The starting design is a 117-residue nanobody directed at the tape measure chaperone of Eclunavirus. Residues are numbered sequentially along each chain, rather than by an antibody scheme.

Target sequence: MAKMKLTIKKRPNFNLKLELQMPDTDDLAVVNLTVEHRKAKELGALFNAPPEERLDDVTFFKEFVKGWDLEEEFNDENIREVIEWFPNIMVTFTYEYMKALTGQRVKN

Starting nanobody: QVQLQESGGGLVQPGGSLRLSCAASGFTISVFWLRWYRQAPGEEREFVAFIDPIDGETNYADSVKGRFTISRDNGKNTLYLQMNSLKPEDTAVYFCVAALSRYFRSWGQGTQVTVSS

Folding the sequences together gives this model.
């Protein structure tokens, strides 16, 4: 594992792999997201927003996710379709994102 | 199965201390916004304490500031509430809560704390 020098400059986007439960099979669907490295206070403000300040699902997703490896284009319509077809994606995404950001990610 | 299990409640005299534990299974507690709530008979649940998973910052209800301390042990996957200088007004069922935005919230079953006057 390579090491890098710590810097206070904005960090590059990174890959986040999600494994989603499918309704019609026991197999897991895999999607790789390109996600933004956010600062601690930004995460707190978005994740802990009171009900009146909560973003809709698509907008919330786009606060962190900047792309994906699905065949479909990364746009609002397709993001909405994914969330509606796979409602567990939001729980899976937020859990995995937090593990990556807090250094709790399990290495393969 | 995601589960939270409180323990450590009991009967204690005013001025006494208790330490509540909340053991998590099925998920990694360290990534969650963690809170303690309490509910006295006939009352609504009220916020007690909060710990942020990212920077460890804590917040407390005014009624418990200086007497209660929230903490966690990520190695044991357990959240704690140290309660000192207990008063009869602290009598309640105490619940731990793990939250991850509006998309995930799990409550424990609760543990009874009784402070006899």
């Amino acid at each position: 594992m390579a090491k890098m020098k710590l810097t206070i400059k904005k960090r590059p986007n990174f890959n986040l792999k999600l494994e989603l439960q499918m309704p019609d099979t026991d197999d897991l669907a895999v999607v790789n997201l390109t996600v933004e490295h956010r600062k601690a206070k930004e995460l707190g403000a978005l994740f802990n927003a009171p009900p009146e300040e909560r973003l809709d699902d698509v907008t919330f997703f786009k606060e962190f996710v900047k792309g994906w490896d699905l065949e479909e284009e990364f746009n609002d319509e397709n993001i909405r379709e994914v969330i509606e077809w796979f409602p567990n994606i939001m729980v899976t995404f937020t859990y995995e994102y937090m593990k990556a950001l807090t250094g709790q990610r399990v290495k393969n | 199965q995601v589960q939270l299990q409180e323990s450590g409640g009991g009967l204690v005299q005013p001025g006494g201390s208790l330490r509540l534990s909340c053991a998590a299974s099925g998920f990694t507690i360290s990534v969650f916004w963690l809170r303690w709530y309490r509910q006295a008979p006939g009352e609504e649940r009220e916020f007690v304490a909060f710990i942020d998973p990212i920077d460890g910052e804590t917040n407390y209800a005014d009624s418990v500031k200086g007497r209660f301390t929230i903490s966690r042990d990520n190695g044991k996957n357990t959240l704690y509430l140290q309660m000192n200088s207990l008063k009869p007004e602290d009598t309640a069922v105490y619940f731990c809560v793990a939250a991850l935005s509006r998309y995930f919230r799990s409550w424990g079953q609760g543990t009874q704390v009784t402070v006899s006057s």

The nanobody sits on a largely helical surface. In CDR1, Phe27, Thr28, Val31 and Phe32 gather around the target's Tyr95, while Trp33 lies against its Phe47, Asn48 and Met98. CDR2 places Ile54 among the target's Ala40, Leu43 and Met98. In CDR3, Leu100 covers a mostly nonpolar patch, and Arg102 and Tyr103 both bond to the target's Asp57.

All structures here, and all verdicts on whether a mutation helps, hurts or preserves binding, come from computation rather than measurement. Each variant is built on the incumbent, the best design so far, and compared with it.

## Variant 1: position 54

My guess, from the prediction, is that Ile54→Glu weakens binding. Isoleucine touches the target's Ala40, Leu43 and Met98, but glutamate keeps only Ala40. A carboxylate is probably a poor match for these greasy neighbours, so Ile54 stays.

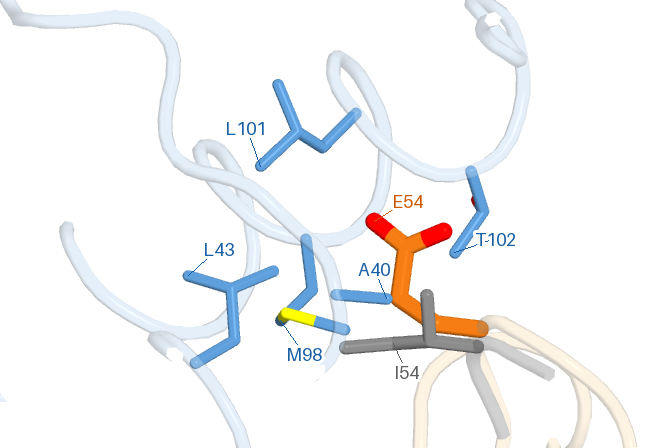
Ile54→Glu beside the target's Ala40, Leu43 and Met98, with the old side chain gray, the new one orange and target residues blue. Throughout, dashed lines are the polar contacts of just the one model drawn; only those that persist from model to model count as bonds in the text.

## Variant 2: positions 27 and 101

With Phe27→Leu + Ser101→Ile in place, the target is predicted to be engaged less well than by the incumbent. Leu27 only grazes the target's Tyr95. Ile101 reaches beyond the target's Phe47 to Phe60 and Thr94, but the binder's Leu100 loses Met98 and its Tyr103 loses Phe60. The added bulk may displace its neighbours, though either mutation could be responsible. Neither is kept.

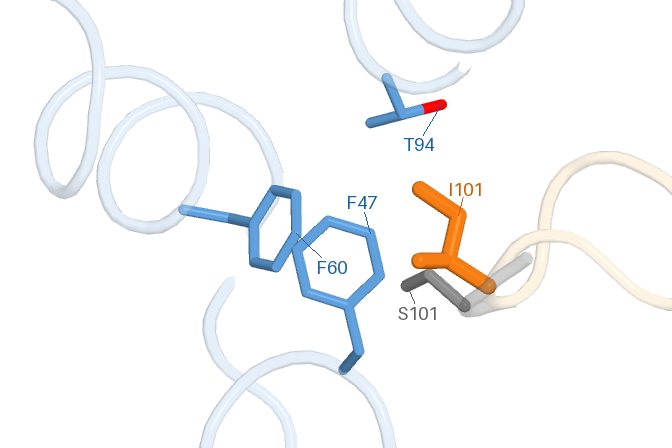
Ser101→Ile with the target's Phe47, Phe60 and Thr94.

## Variant 3: positions 100 and 101

Versus the incumbent, Leu100→Tyr + Ser101→Leu is predicted to bind far worse. Both original residues touch the target's Phe47, and Leu100 also meets Thr94, Tyr95 and Met98. The variant yields no reliable pose, so overcrowding by the larger side chains is only a conjecture. The pair is dropped.

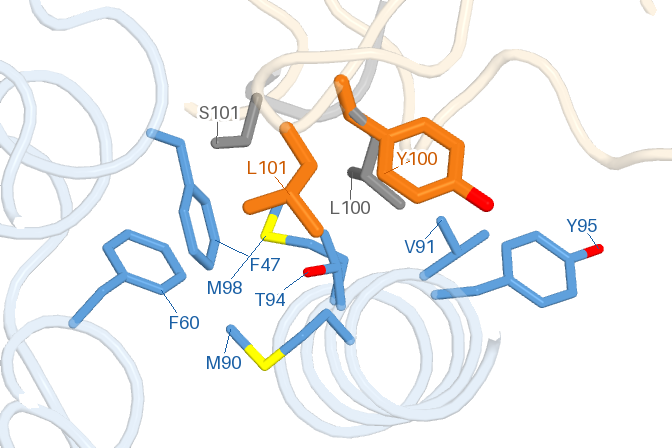
Leu100→Tyr + Ser101→Leu near the target's Phe47, Thr94, Tyr95 and Met98.

## Variant 4: position 33

I expect that Trp33→Tyr strengthens binding. Tyrosine keeps the target's Phe47, Asn48 and Met98 and adds Gly44. The binder's Ile54 also reaches the target's Leu101, and its Asp55 meets Ala40. A slimmer aromatic ring may let CDR2 settle closer. This variant becomes the incumbent.

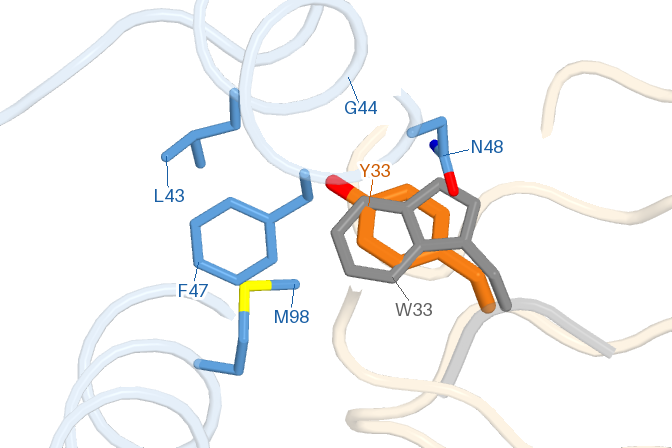
Trp33→Tyr with the target's Gly44, Phe47, Asn48 and Met98.

## Variant 5: position 54

With Ile54→Thr in place, modelled engagement falls below the incumbent's. Threonine holds the target's Ala40 and Met98 but gives up Leu43 and Leu101, and the binder's Asp55 loses its salt bridge to Lys41. A shorter, more polar side chain seems to underfill the patch. Isoleucine remains.

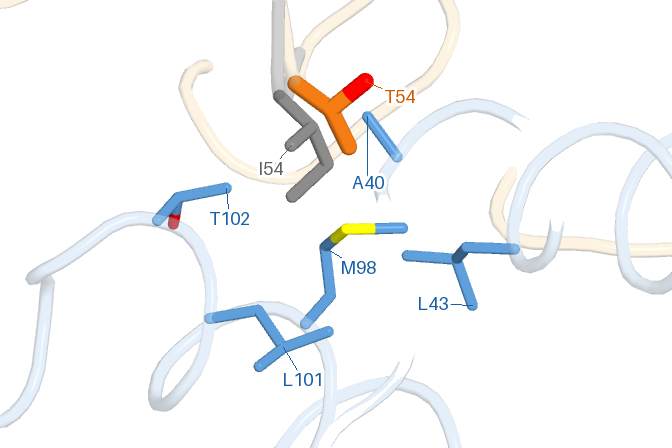
Ile54→Thr among the target's Ala40, Leu43, Met98 and Leu101.

## Variant 6: position 103

Compared with the incumbent, Tyr103→Gln is expected to bind worse. Glutamine still hydrogen-bonds to the target's Asp57 and touches Met90, but loses the ring's packing against Asp57, Phe60 and Val91. The hydrogen bond alone is apparently not enough, and tyrosine is retained.

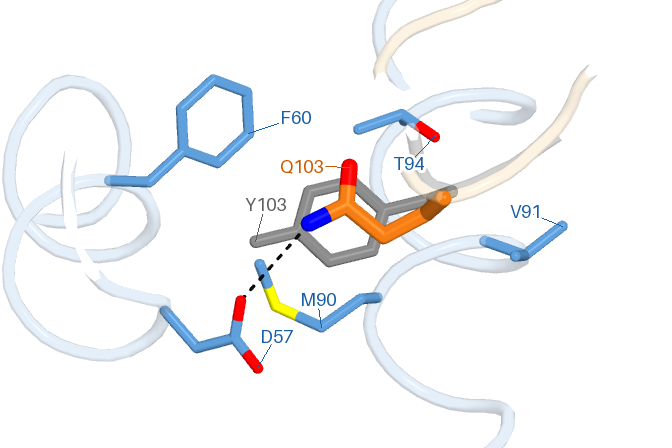
Tyr103→Gln with the target's Asp57, Phe60, Met90 and Val91.

## Variant 7: position 55

The prediction is that Asp55→Glu weakens binding. Glutamate preserves the target's Ala40 contact and Lys41 salt bridge, and also leans on that lysine. However, the binder's Tyr33 loses Gly44 and its Ile54 loses the target's Leu101. The extra methylene may nudge the loop away, so aspartate stays.

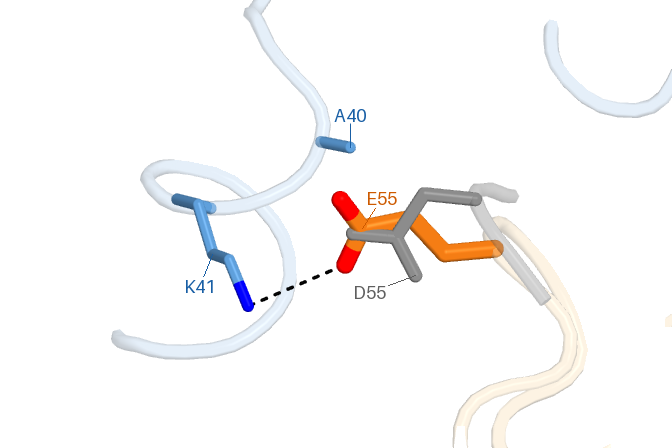
Asp55→Glu beside the target's Ala40 and Lys41.

## Variant 8: position 32

With Phe32→Tyr in place, the target is predicted to be held about as well as by the incumbent. Either ring rests against the target's Tyr95, and the added hydroxyl finds no partner on the target. The incumbent keeps Phe32.

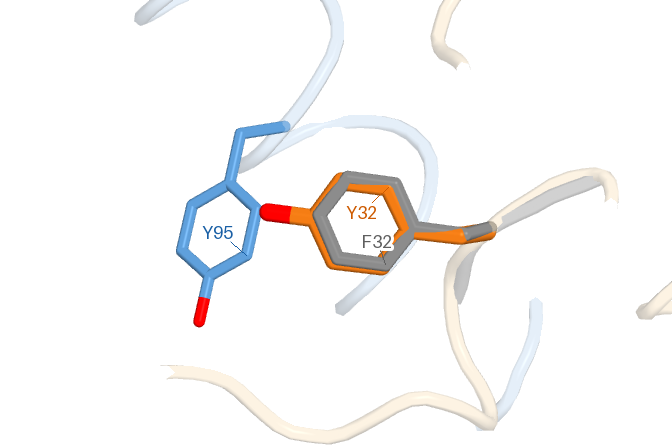
Phe32→Tyr next to the target's Tyr95.

## Variant 9: positions 27 and 55

Against the incumbent, Phe27→His + Asp55→Tyr is computed to bind worse. His27 hydrogen-bonds to the target's Tyr95, which Phe27 only brushes in the incumbent, but the binder's Phe32 loses that tyrosine. Tyr55 keeps the target's Ala40 but cannot form a salt bridge to Lys41, and the binder's Glu57 loses its own bridge there. Lost charge pairing plausibly contributes. Both mutations are set aside.

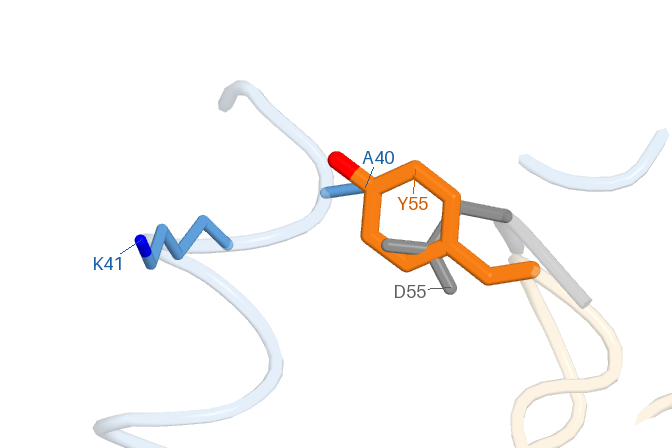
Asp55→Tyr beside the target's Ala40 and Lys41.

## Variant 10: positions 33 and 100

My expectation is that Tyr33→Phe + Leu100→Trp weakens binding. Phe33 keeps the same partners as tyrosine. Trp100 hydrogen-bonds to the target's Thr94 and the backbone of Val91, but leaves Met98. Elsewhere CDR3 gains hydrogen bonds, while the binder's Phe32, Ile54 and Asp55 lose contacts. The large indole may shift the nanobody at the other loops' expense, though the missing hydroxyl could also matter. The incumbent stands.

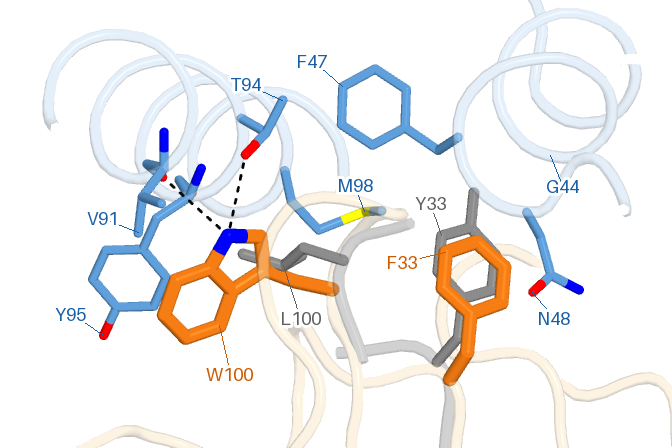
Tyr33→Phe + Leu100→Trp with the target's Phe47, Val91, Thr94, Tyr95 and Met98.

## Variant 11: positions 50 and 53

With Phe50→Gln + Pro53→Asn in place, predicted engagement is poorer than the incumbent's. Position 50 loses its faint touch on the target's Asn48, and Asn53 merely skims Met98, where proline sat firmly. The binder's Tyr33 also loses Gly44, Phe47 and Met98, suggesting that one or both original residues help position it. Neither mutation is kept.

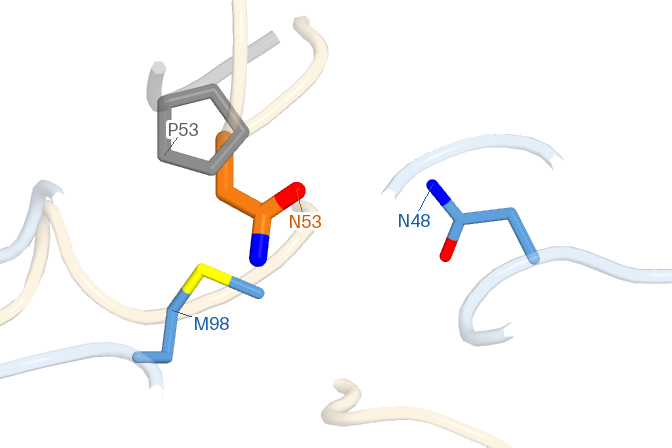
Pro53→Asn near the target's Asn48 and Met98.

## Variant 12: positions 27 and 35

Versus the incumbent, Phe27→Met + Arg35→Tyr is predicted to bind about equally well. Met27 makes no lasting contact, but Phe27 had little hold on the target's Tyr95 to lose. Tyr35 takes over arginine's hydrogen bond to the target's Asn48, so a positive charge seems dispensable here. The incumbent is unchanged.

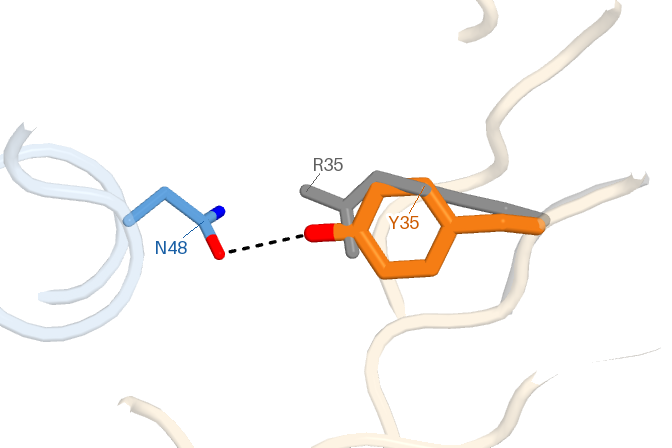
Arg35→Tyr beside the target's Asn48.

## Variant 13: positions 33 and 35

My reading of the model is that Tyr33→Leu + Arg35→His weakens binding. Leu33 leaves the target's Gly44, Phe47 and Met98 and hardly reaches Asn48, while His35 loses the hydrogen bond to Asn48. CDR2 contacts slip as well. Both replacements may be too short, and both are discarded.

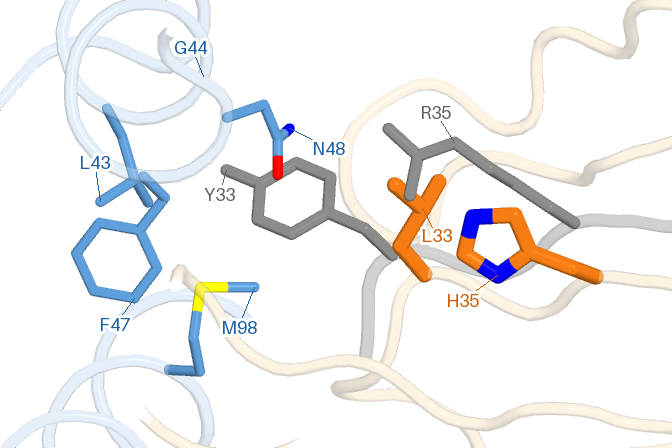
Tyr33→Leu + Arg35→His with the target's Gly44, Phe47, Asn48 and Met98.

## Variant 14: positions 54 and 101

With Ile54→Tyr + Ser101→Gly in place, the target is predicted to be engaged better than by the incumbent. Tyr54 keeps the target's Ala40, Leu43 and Leu101, trades Met98 for Arg105, and hydrogen-bonds to His37. Gly101 eases away from the target's Phe47, which the binder's Leu100 now contacts, although Pro53 loses Met98 and Tyr103 loses Val91. A ring with a polar tip plausibly suits position 54, and glycine may make room in CDR3, but their contributions cannot be separated. Both carry forward.

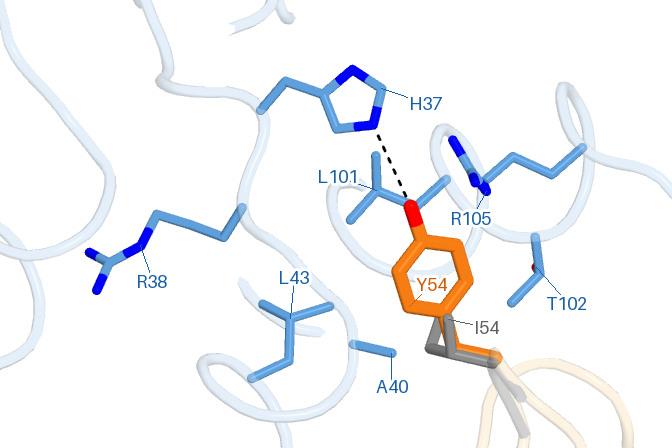
Ile54→Tyr with the target's His37, Ala40, Leu43, Leu101 and Arg105.

## Variant 15: positions 28 and 30

Relative to the incumbent, Thr28→Leu + Ser30→Gly is expected to bind better. Thr28 is only in glancing contact with the target's Tyr95, whereas Leu28 bonds to it through the backbone and lies against Lys99 and Gln104, probably along their nonpolar stems. The binder's Phe27 regains Tyr95, and position 30 remains peripheral. The new contacts centre on leucine, but glycine could help by adjusting the loop. Both join the incumbent.

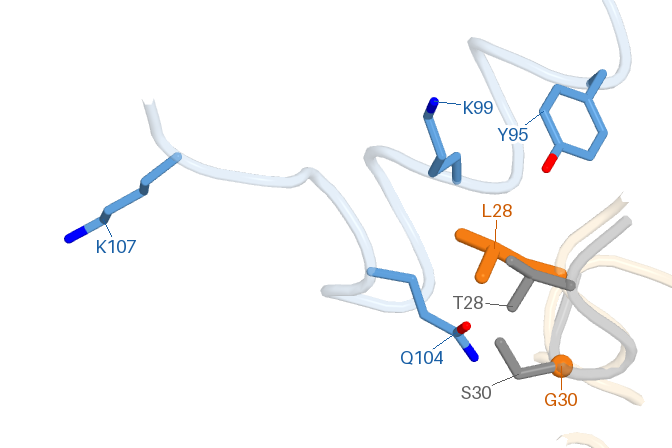
Thr28→Leu + Ser30→Gly near the target's Tyr95, Lys99 and Gln104.

## Variant 16: position 104

I expect that Phe104→Tyr leaves binding about unchanged. The ring's contact with the target's Val91 becomes marginal, at no evident cost. Phenylalanine stays.

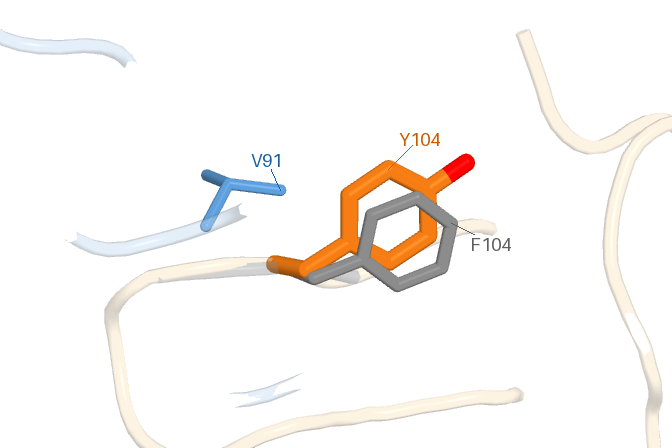
Phe104→Tyr beside the target's Val91.

## The resulting design

The best design is variant 15, carrying Thr28→Leu + Ser30→Gly + Trp33→Tyr + Ile54→Tyr + Ser101→Gly. It is predicted to bind far better than the start, with a confidently modelled interface.

Final sequence: QVQLQESGGGLVQPGGSLRLSCAASGFLIGVFYLRWYRQAPGEEREFVAFIDPYDGETNYADSVKGRFTISRDNGKNTLYLQMNSLKPEDTAVYFCVAALGRYFRSWGQGTQVTVSS

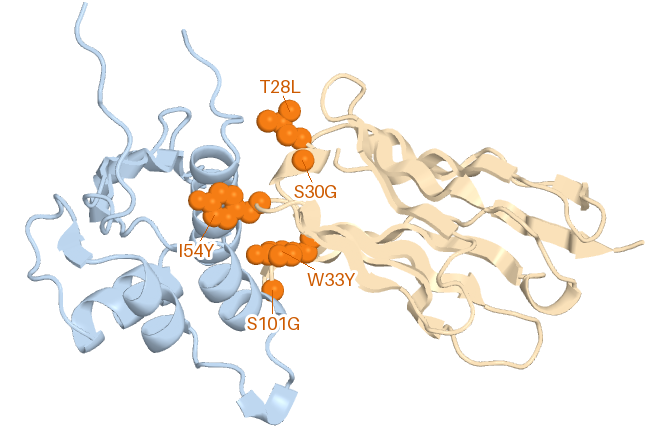
The whole final complex, with the target pale blue, the binder pale orange and side chains that differ from the start as orange spheres.

## What this target wants

The predictions favor close nonpolar packing over the target's Phe47, Tyr95 and Met98, ringed by polar contacts. On the binder, they favor tyrosine at 33 across Gly44, Phe47, Asn48 and Met98, and tyrosine at 103 for both packing and a hydrogen bond to the target's Asp57, which Arg102 also holds. Position 54 suits a sizeable, mostly nonpolar side chain, with tyrosine also reaching the target's His37. Leucine at 28 and 100 and glycine at 30 and 101 belong to the favored design, though none was tested alone.

The predictions also favor keeping Asp55 and Glu57 near the target's Lys41, and a long hydrogen-bonding side chain at 35 for its Asn48. Positions 32 and 104 accept either phenylalanine or tyrosine. The changes to avoid are glutamate or threonine at 54, glutamate at 55, glutamine at 103 and, on the evidence of paired mutations, extra bulk at 100 and 101, shorter side chains at 33 and 35, and polar replacements at 50 and 53.